# Reshaping a nanobody against ferredoxin

The target is ferredoxin from Ignavibacteriota: MPWIITRLCADCQDTACVKVCPVDCIYGLTVDDSNYRKQLFIHPEECINCAACEPECPWGAIFEDAATPEIFKEDIEINAKIFEAHPKEEFTTTPEPIKTHPSPEEIEENYKKWGYQK

The starting nanobody, numbered sequentially rather than by an antibody scheme: QVQLVESGGGLVRPGGSLRLSCAASGSIVSRFIMGWYRQAPGKQRELVARIGRLGYTNYADSVKGRFTISRDNAKNAVYLQMNSLKPEDTAVYYCNAYKGFKPDYDYWGQGTQVTVSS

Predicted complex (target, then binder):
């Protein structure tokens, strides 16, 4: 039951989750690949399932595998596949933030973007 | 404990071919991302080719179309077929196995010398 980051993180990337991960297993891809959204990903082999990252994301993008909303079920596989598709040299544990401290309106607009109802 | 042993290196003329083999201990080839790196004197070690658990491959630009990485899970081995060899391919070639990006998930062989010279 690994934790995953869904497309709610796409183009948002607050990065608060990175600071609280005790094993530094949250990564950003450092190269462009149109098959993967610009967001952070949790390494499924390194994650110790501590759940510390979930409450830190203001976008609400982080879910346990089993609790992942149905519309985001494909993101579970995507979070694992990216680490197979790219070599370790193309990842960083110090990604640059994109949108930090979102307003409630920005969060709601992001939900509507992906058709998500909390 | 993971142990990796490379073989198949040697001296070859330009335009020739070599096939490198990496024998792994246990059943790790099916559970790890496997790769070949090389290091020429005075240069940094560089990725040559890798193959993921799901079959994704990556190659350095300098070897694309000439080198092919393959995996045999039943024999617990990984291979690098090197065709159309050039003097600039001269290096020590290392087998690598990893499943997470941290050092304690990252294993290296001792290397095998490949020399391309007339």
């Amino acid at each position: 039951m690994p934790w995953i980051i869904t497309r709610l993180c796409a183009d948002c990337q607050d990065t608060a989750c990175v600071k609280v991960c005790p094993v530094d297993c949250i990564y950003g891809l450092t190269v462009d690949d149109s098959n993967y959204r610009k967001q952070l990903f949790i390494h499924p082999e390194e994650c110790i399932n501590c759940a510390a990252c979930e409450p830190e994301c203001p976008w609400g993008a982080i879910f346990e595998d089993a609790a992942t909303p149905e519309i985001f079920k494909e993101d579970i596989e995507i979070n694992a596949k990216i680490f197979e598709a790219h070599p370790k040299e193309e990842f960083t544990t110090t990604p640059e933030p994109i949108k930090t401290h979102p307003s409630p309106e920005e969060i709601e607009e992001n939900y509507k973007k992906w058709g998500y109802q909390k | 404990q993971v142990q990796l042993v490379e073989s198949g290196g040697g001296l070859v003329r330009p335009g020739g071919s070599l096939r490198l083999s990496c024998a792994a201990s246990g059943s790790i080839v099916s559970r790890f991302i496997m790769g070949w790196y090389r290091q020429a004197p005075g240069k940094q070690r560089e990725l040559v080719a890798r193959i993921g658990r799901l079959g994704y491959t990556n190659y350095a630009d300098s070897v694309k179309g000439r080198f092919t990485i393959s995996r045999d899970n039943a024999k617990n081995a990984v291979y690098l077929q090197m065709n159309s060899l050039k003097p600039e391919d001269t290096a020590v070639y290392y087998c690598n196995a990893y499943k997470g990006f941290k050092p304690d998930y990252d294993y290296w062989g001792q290397g095998t010398q490949v020399t391309v010279s007339s």

All structures and shifts in binding described here are computed predictions, not laboratory observations.

## 1. What does Leu54Asp do?

Leu54Asp is expected to leave binding about the same, so the starting design stays. In the binder's CDR2 loop, leucine rests against the target's Lys81 and Glu84. Aspartate gives up that packing and puts a negative charge near Glu84, at surprisingly little apparent cost.

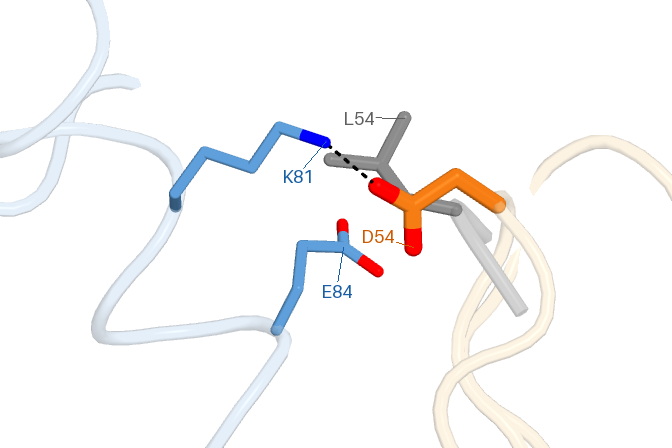
Leu54Asp, with the old side chain in gray, the new one in orange, and target residues Lys81 and Glu84 in blue. Each close-up shows one of several predicted models, with close polar atoms joined by dashes; the text goes by what most predictions agree on, which may be fewer bonds.

## 2. How does Arg53Ala fare?

The Arg53Ala mutant is expected to be a weaker binder. This CDR2 arginine forms salt bridges with the target's Glu45 and Glu84, plus a backbone hydrogen bond to Glu84. Alanine cannot pair with either acid, which may be why the mutant has no reliably modelled binding position.

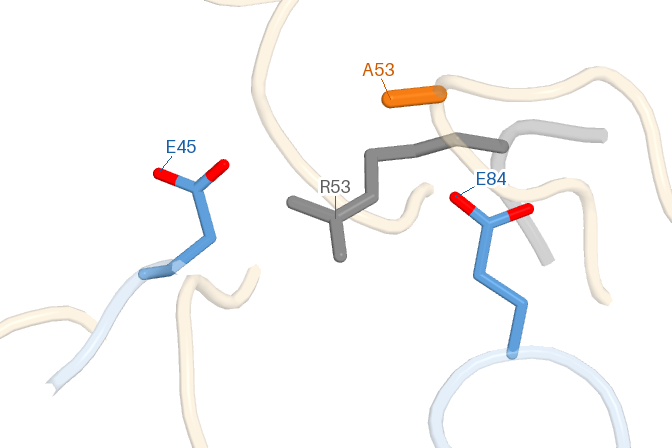
Arg53Ala beside target residues Glu45 and Glu84.

## 3. What happens with Tyr98Trp/Tyr105His?

Expect a weaker binder from Tyr98Trp/Tyr105His. In the binder's CDR3 loop, Tyr98 lies against target Lys88, and Tyr105 against target Glu46. One ring grows and the other shrinks, but the resulting complex is too uncertain to show which change matters.

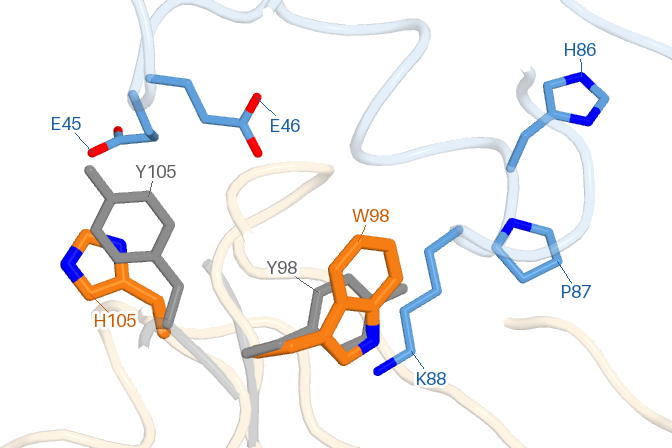
Tyr98Trp/Tyr105His overlaid on the earlier pose, near target Glu46 and Lys88.

## 4. What comes of Ile33Leu/Arg50Leu?

Ile33Leu/Arg50Leu is expected to be a weaker binder. The binder's Ile33, in CDR1, touches target Glu84, while Arg50, in CDR2, hydrogen-bonds to that residue's backbone and leans on target Pro87. A leucine side chain cannot supply that bond, though the mutant's placement is unclear and either change could contribute.

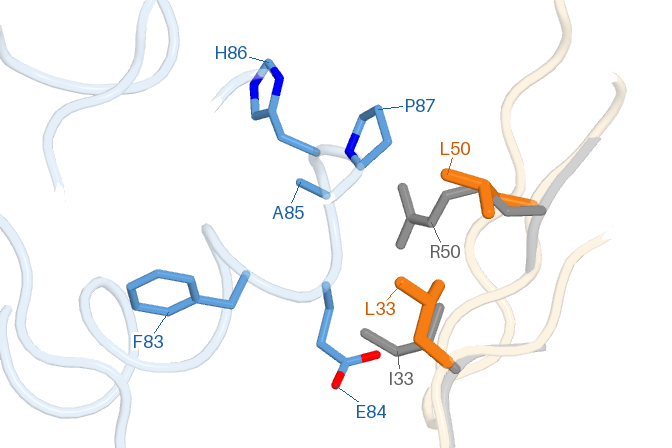
Ile33Leu/Arg50Leu overlaid on the earlier pose, along target residues Phe83 to Pro87.

## 5. And Arg50Leu by itself?

Alone, Arg50Leu is also expected to give a weaker binder, again without a dependable arrangement on the target. Replacing this arginine is therefore enough to do harm, plausibly because the backbone of target Glu84 loses its hydrogen-bond donor.

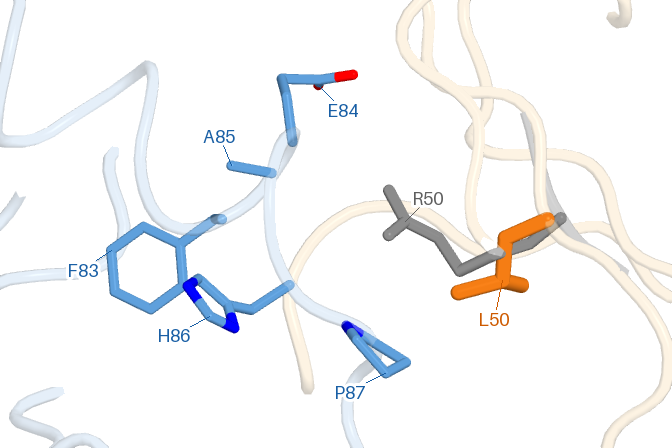
Arg50Leu overlaid on the earlier pose, near target Glu84 and Pro87.

## 6. What is the effect of Tyr56Asp?

Tyr56Asp is expected to make a stronger binder, and it becomes the best design so far. The CDR2 tyrosine lies against the target's Glu84 and Ala85, and the smaller aspartate still reaches Ala85. The ring seems dispensable, but the contacts do not explain the gain.

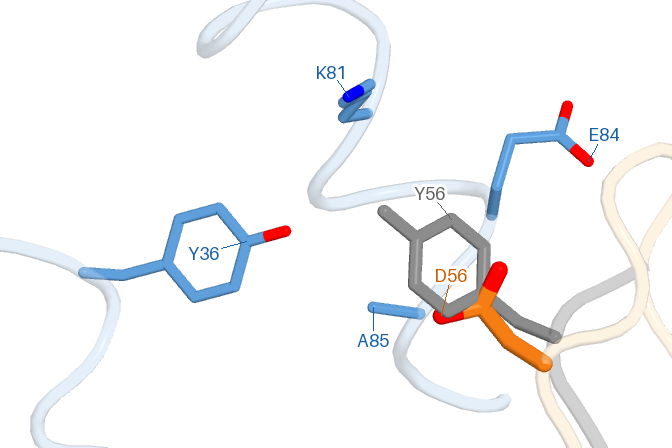
Tyr56Asp with target residues Tyr36, Lys81, Glu84 and Ala85.

## 7. How does Arg50Trp/Phe101Trp compare?

Against the new best, Arg50Trp/Phe101Trp is expected to be a much weaker binder. The binder's Phe101, in CDR3, nestles among the target's Tyr27, His43, Phe83, Lys88 and Phe91. Tryptophan might crowd that pocket, but Arg50 is lost too, and no trustworthy complex emerges to help separate the effects.

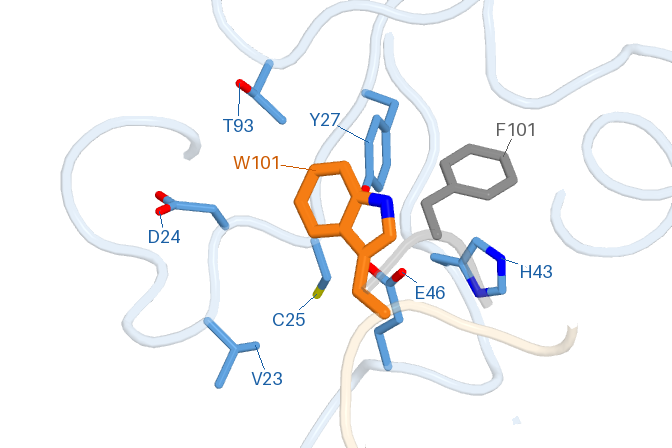
Phe101Trp overlaid on the earlier pose, near target Tyr27, His43 and Glu46.

## 8. What about Arg50Thr/Gly100Asp?

A much weaker binder is expected from Arg50Thr/Gly100Asp. Threonine is probably too short to reach the target backbone as arginine does. The binder's Gly100 only grazes target His43 and Glu46, so aspartate there could bring two acids together. Both ideas are tentative, since the mutant cannot be placed reliably.

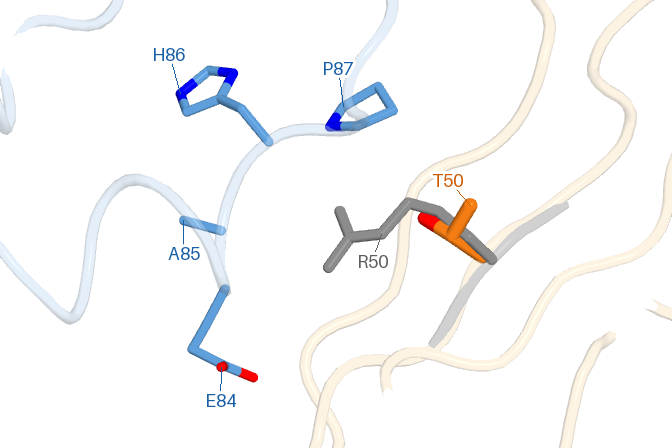
Arg50Thr overlaid on the earlier pose, along target residues Glu84 to Pro87.

## 9. What does Asn58Gly do?

With Asn58Gly, the nanobody is expected to be a weaker binder. This CDR2 asparagine hydrogen-bonds to the backbone of target Ala85 and touches Pro87. Glycine removes the side chain and adds flexibility, either of which could explain why the modelled fit becomes uncertain.

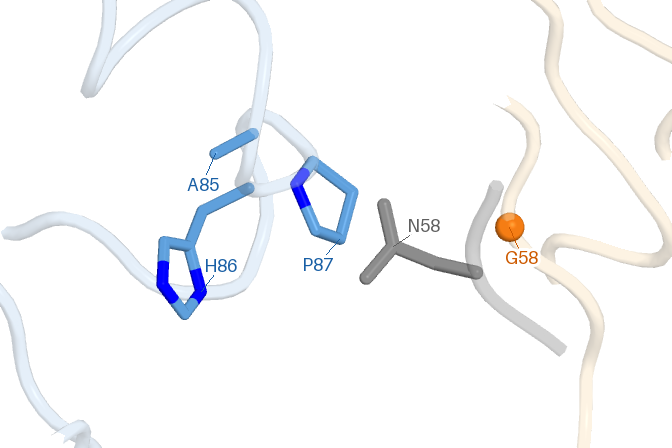
Asn58Gly beside target residues Ala85, His86 and Pro87.

## 10. Where does Arg50Lys/Asn58Thr lead?

Arg50Lys/Asn58Thr is expected to be a far weaker binder. Lysine keeps the charge and threonine stays polar, yet no convincing bound structure results. Both original residues bond to the target's backbone, so exact reach and geometry may matter more than chemical class.

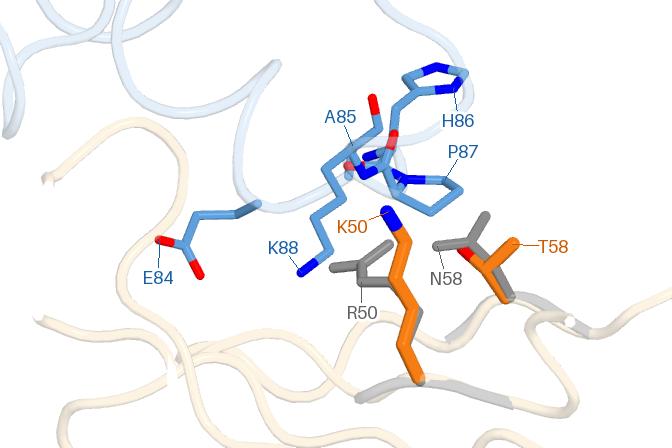
Arg50Lys/Asn58Thr overlaid on the earlier pose, along target residues Glu84 to Lys88.

## 11. How does Ile33Met/Arg50Gln fare?

For Ile33Met/Arg50Gln, the expectation is a much weaker binder. Both changes replace residues that meet target Glu84, and where the mutant sits is unresolved. Glutamine can donate hydrogen bonds but lacks arginine's length and charge, while methionine trades a branched shape for a flexible one.

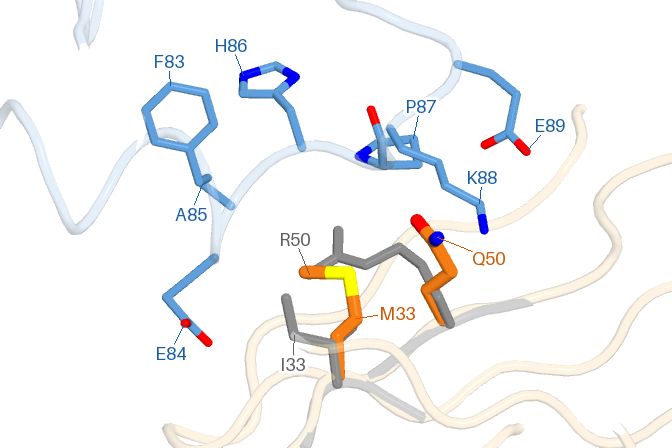
Ile33Met/Arg50Gln overlaid on the earlier pose, along target residues Phe83 to Glu89.

## 12. What happens with Phe101Leu?

The Phe101Leu mutant is expected to be a stronger binder, and the change is kept. Leucine touches the same target residues, Tyr27, His43, Phe83, Lys88 and Phe91, and retains the backbone hydrogen bond to Glu46.

Nearby, binder Tyr98 gains a hydrogen bond to the backbone of target Lys88, and the backbone of binder Lys99 gains one to target His43. A smaller hydrophobic side chain may let CDR3 settle more closely.

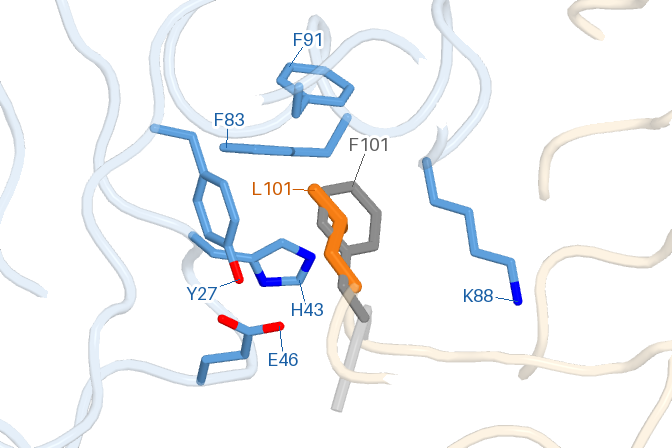
Phe101Leu among target Tyr27, His43, Glu46, Phe83, Lys88 and Phe91.

## 13. What comes of Gly52Ala/Leu54Asp?

Gly52Ala/Leu54Asp is expected to yield a stronger binder, so both changes carry forward. Alanine presses against target Glu84, which glycine hardly reaches. Aspartate forms a salt bridge with target Lys81, though it also sits near the like charge of Glu84.

Elsewhere, binder Asn96 gains a hydrogen bond to target Lys88, while the binder's Asp56 and Lys99 lose contacts. Leu54Asp made little difference in the starting design, but alanine is never tested alone, so the credit belongs to the pair.

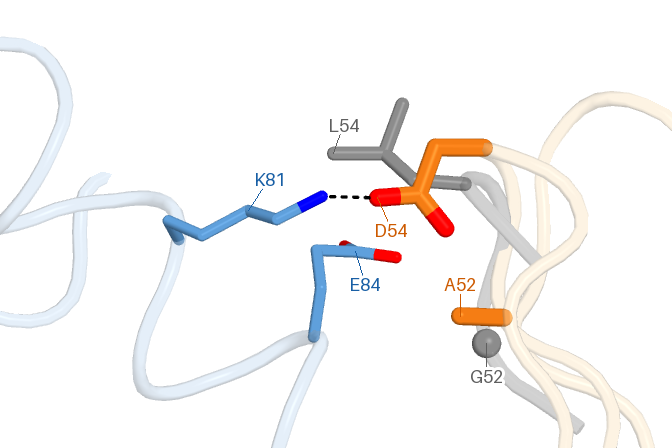
Gly52Ala/Leu54Asp beside target residues Lys81 and Glu84.

## 14. What is the effect of Tyr105Asn?

Tyr105Asn is expected to bind about as well as the best design so far, and is not adopted. Asparagine loses the tyrosine's contact with target Glu46, and two hydrogen bonds elsewhere disappear. A new one from binder Lys102 to the backbone of target Val23 may partly compensate.

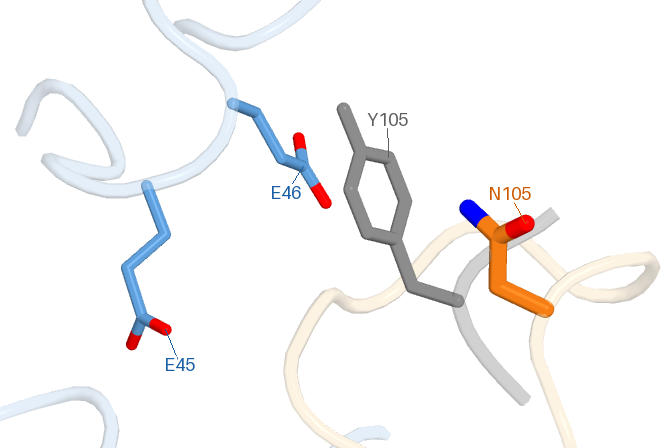
Tyr105Asn beside target residues Glu45 and Glu46.

## 15. What about Ile28Asp/Arg53Gly?

Ile28Asp/Arg53Gly is expected to be a much weaker binder. Position 28, in CDR1, has no lasting target contact before or after. Glycine at 53 loses the salt bridges to target Glu45 and Glu84, the likelier cause, and binder Ala52 slips off Glu84. The binder's Lys99 picks up Glu45, apparently without making up the loss.

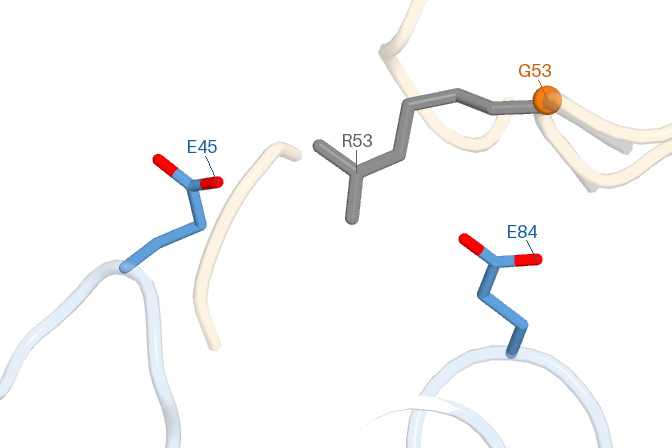
Arg53Gly beside target residues Glu45 and Glu84.

## 16. How does Ala52Gly/Arg53Ser compare?

Expect a far weaker binder from Ala52Gly/Arg53Ser. Serine hydrogen-bonds to target Glu84 but makes neither salt bridge, and glycine gives up alanine's packing there. Binder Lys99 again pairs with target Glu45. A neutral hydrogen bond seems a poor substitute for arginine's charge, although both changes may contribute.

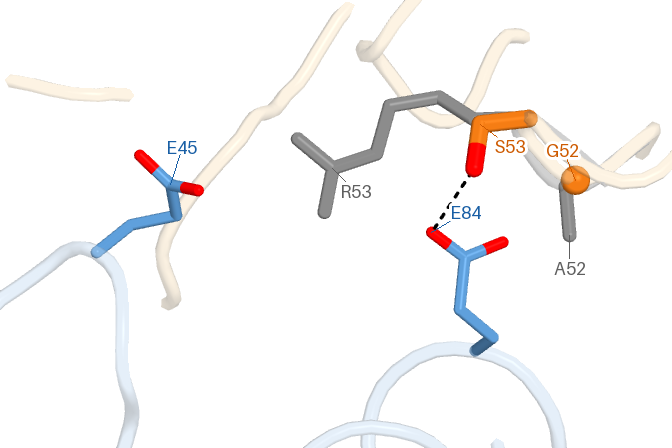
Ala52Gly/Arg53Ser beside target residues Glu45 and Glu84.

## 17. Where does Ile28Asp/Lys99Arg lead?

Ile28Asp/Lys99Arg is expected to be a stronger binder and becomes the best design so far. In CDR3, lysine only brushes target His43 and Glu45, whereas arginine forms a salt bridge with Glu45. Binder Arg50 also gains hydrogen bonds to the backbone of target Phe83 and His86. The binder's Asp28 makes no steady contact, so the new arginine is the more obvious explanation, but neither change is tested alone.

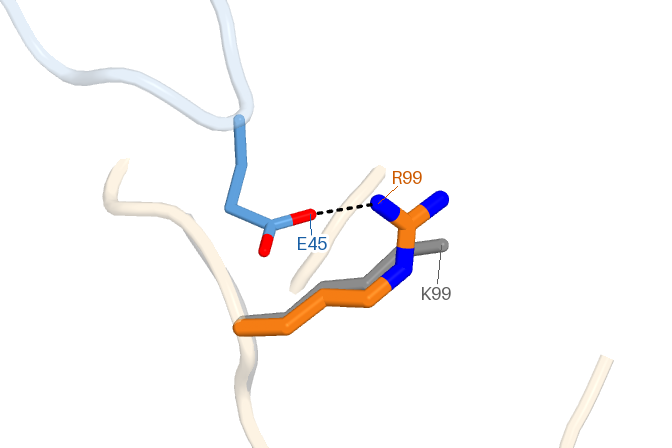
Lys99Arg beside target residue Glu45.

## 18. What does Ile33Ala do?

Ile33Ala is expected to make a much weaker binder and is dropped. Alanine no longer reaches target Glu84. Binder Arg50 loses its two new backbone bonds, and binder Tyr37 loses touch with target Lys88, suggesting that isoleucine's bulk supports the surrounding interface.

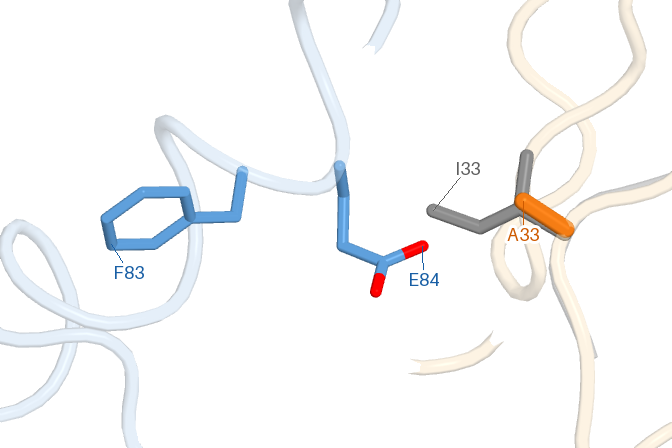
Ile33Ala beside target residues Phe83 and Glu84.

## What does this ferredoxin want from a binder?

The best design overall carries Ile28Asp/Gly52Ala/Leu54Asp/Tyr56Asp/Lys99Arg/Phe101Leu and is expected to be a much stronger binder than the start, with a confidently modelled interface.

Its sequence is: QVQLVESGGGLVRPGGSLRLSCAASGSDVSRFIMGWYRQAPGKQRELVARIARDGDTNYADSVKGRFTISRDNAKNAVYLQMNSLKPEDTAVYYCNAYRGLKPDYDYWGQGTQVTVSS

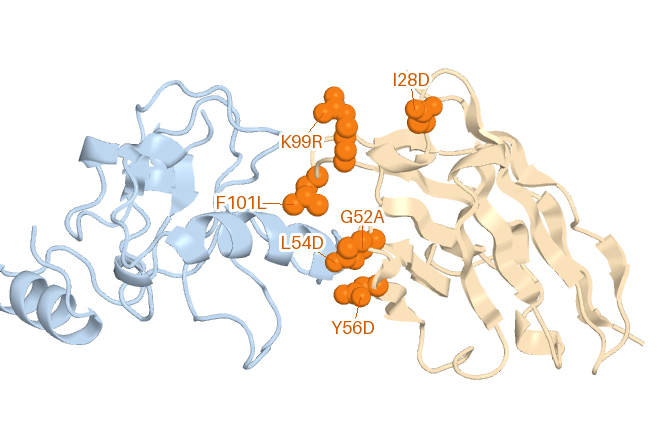
The final complex, with the target in pale blue, the binder in pale orange, and side chains that differ from the start as orange spheres.

The predictions favor three arginines on the binder. Arg50 hydrogen-bonds to the target backbone at Phe83, Glu84 and His86, Arg53 bridges target Glu45 and Glu84, and Arg99 adds another salt bridge to Glu45.

They also favor well-sized hydrophobic side chains: binder Ile33 and Ala52 against target Glu84, and leucine over phenylalanine at 101, in the target's largely aromatic pocket. Around these, the binder's Tyr37, Asn96, Tyr98 and Asp106 hold the target's Lys88 and Glu89, and binder Lys102 reaches target Asp24 and Tyr27. Binder positions 54, 56 and 105 are more forgiving and accept smaller or more polar residues.

What the predictions discourage is trimming the binder's Ile33 to alanine or Asn58 to glycine, pairing tryptophan at 98 with histidine at 105, and above all replacing Arg50 or Arg53. Every mutant tried that lacks either arginine is expected to be a weaker binder.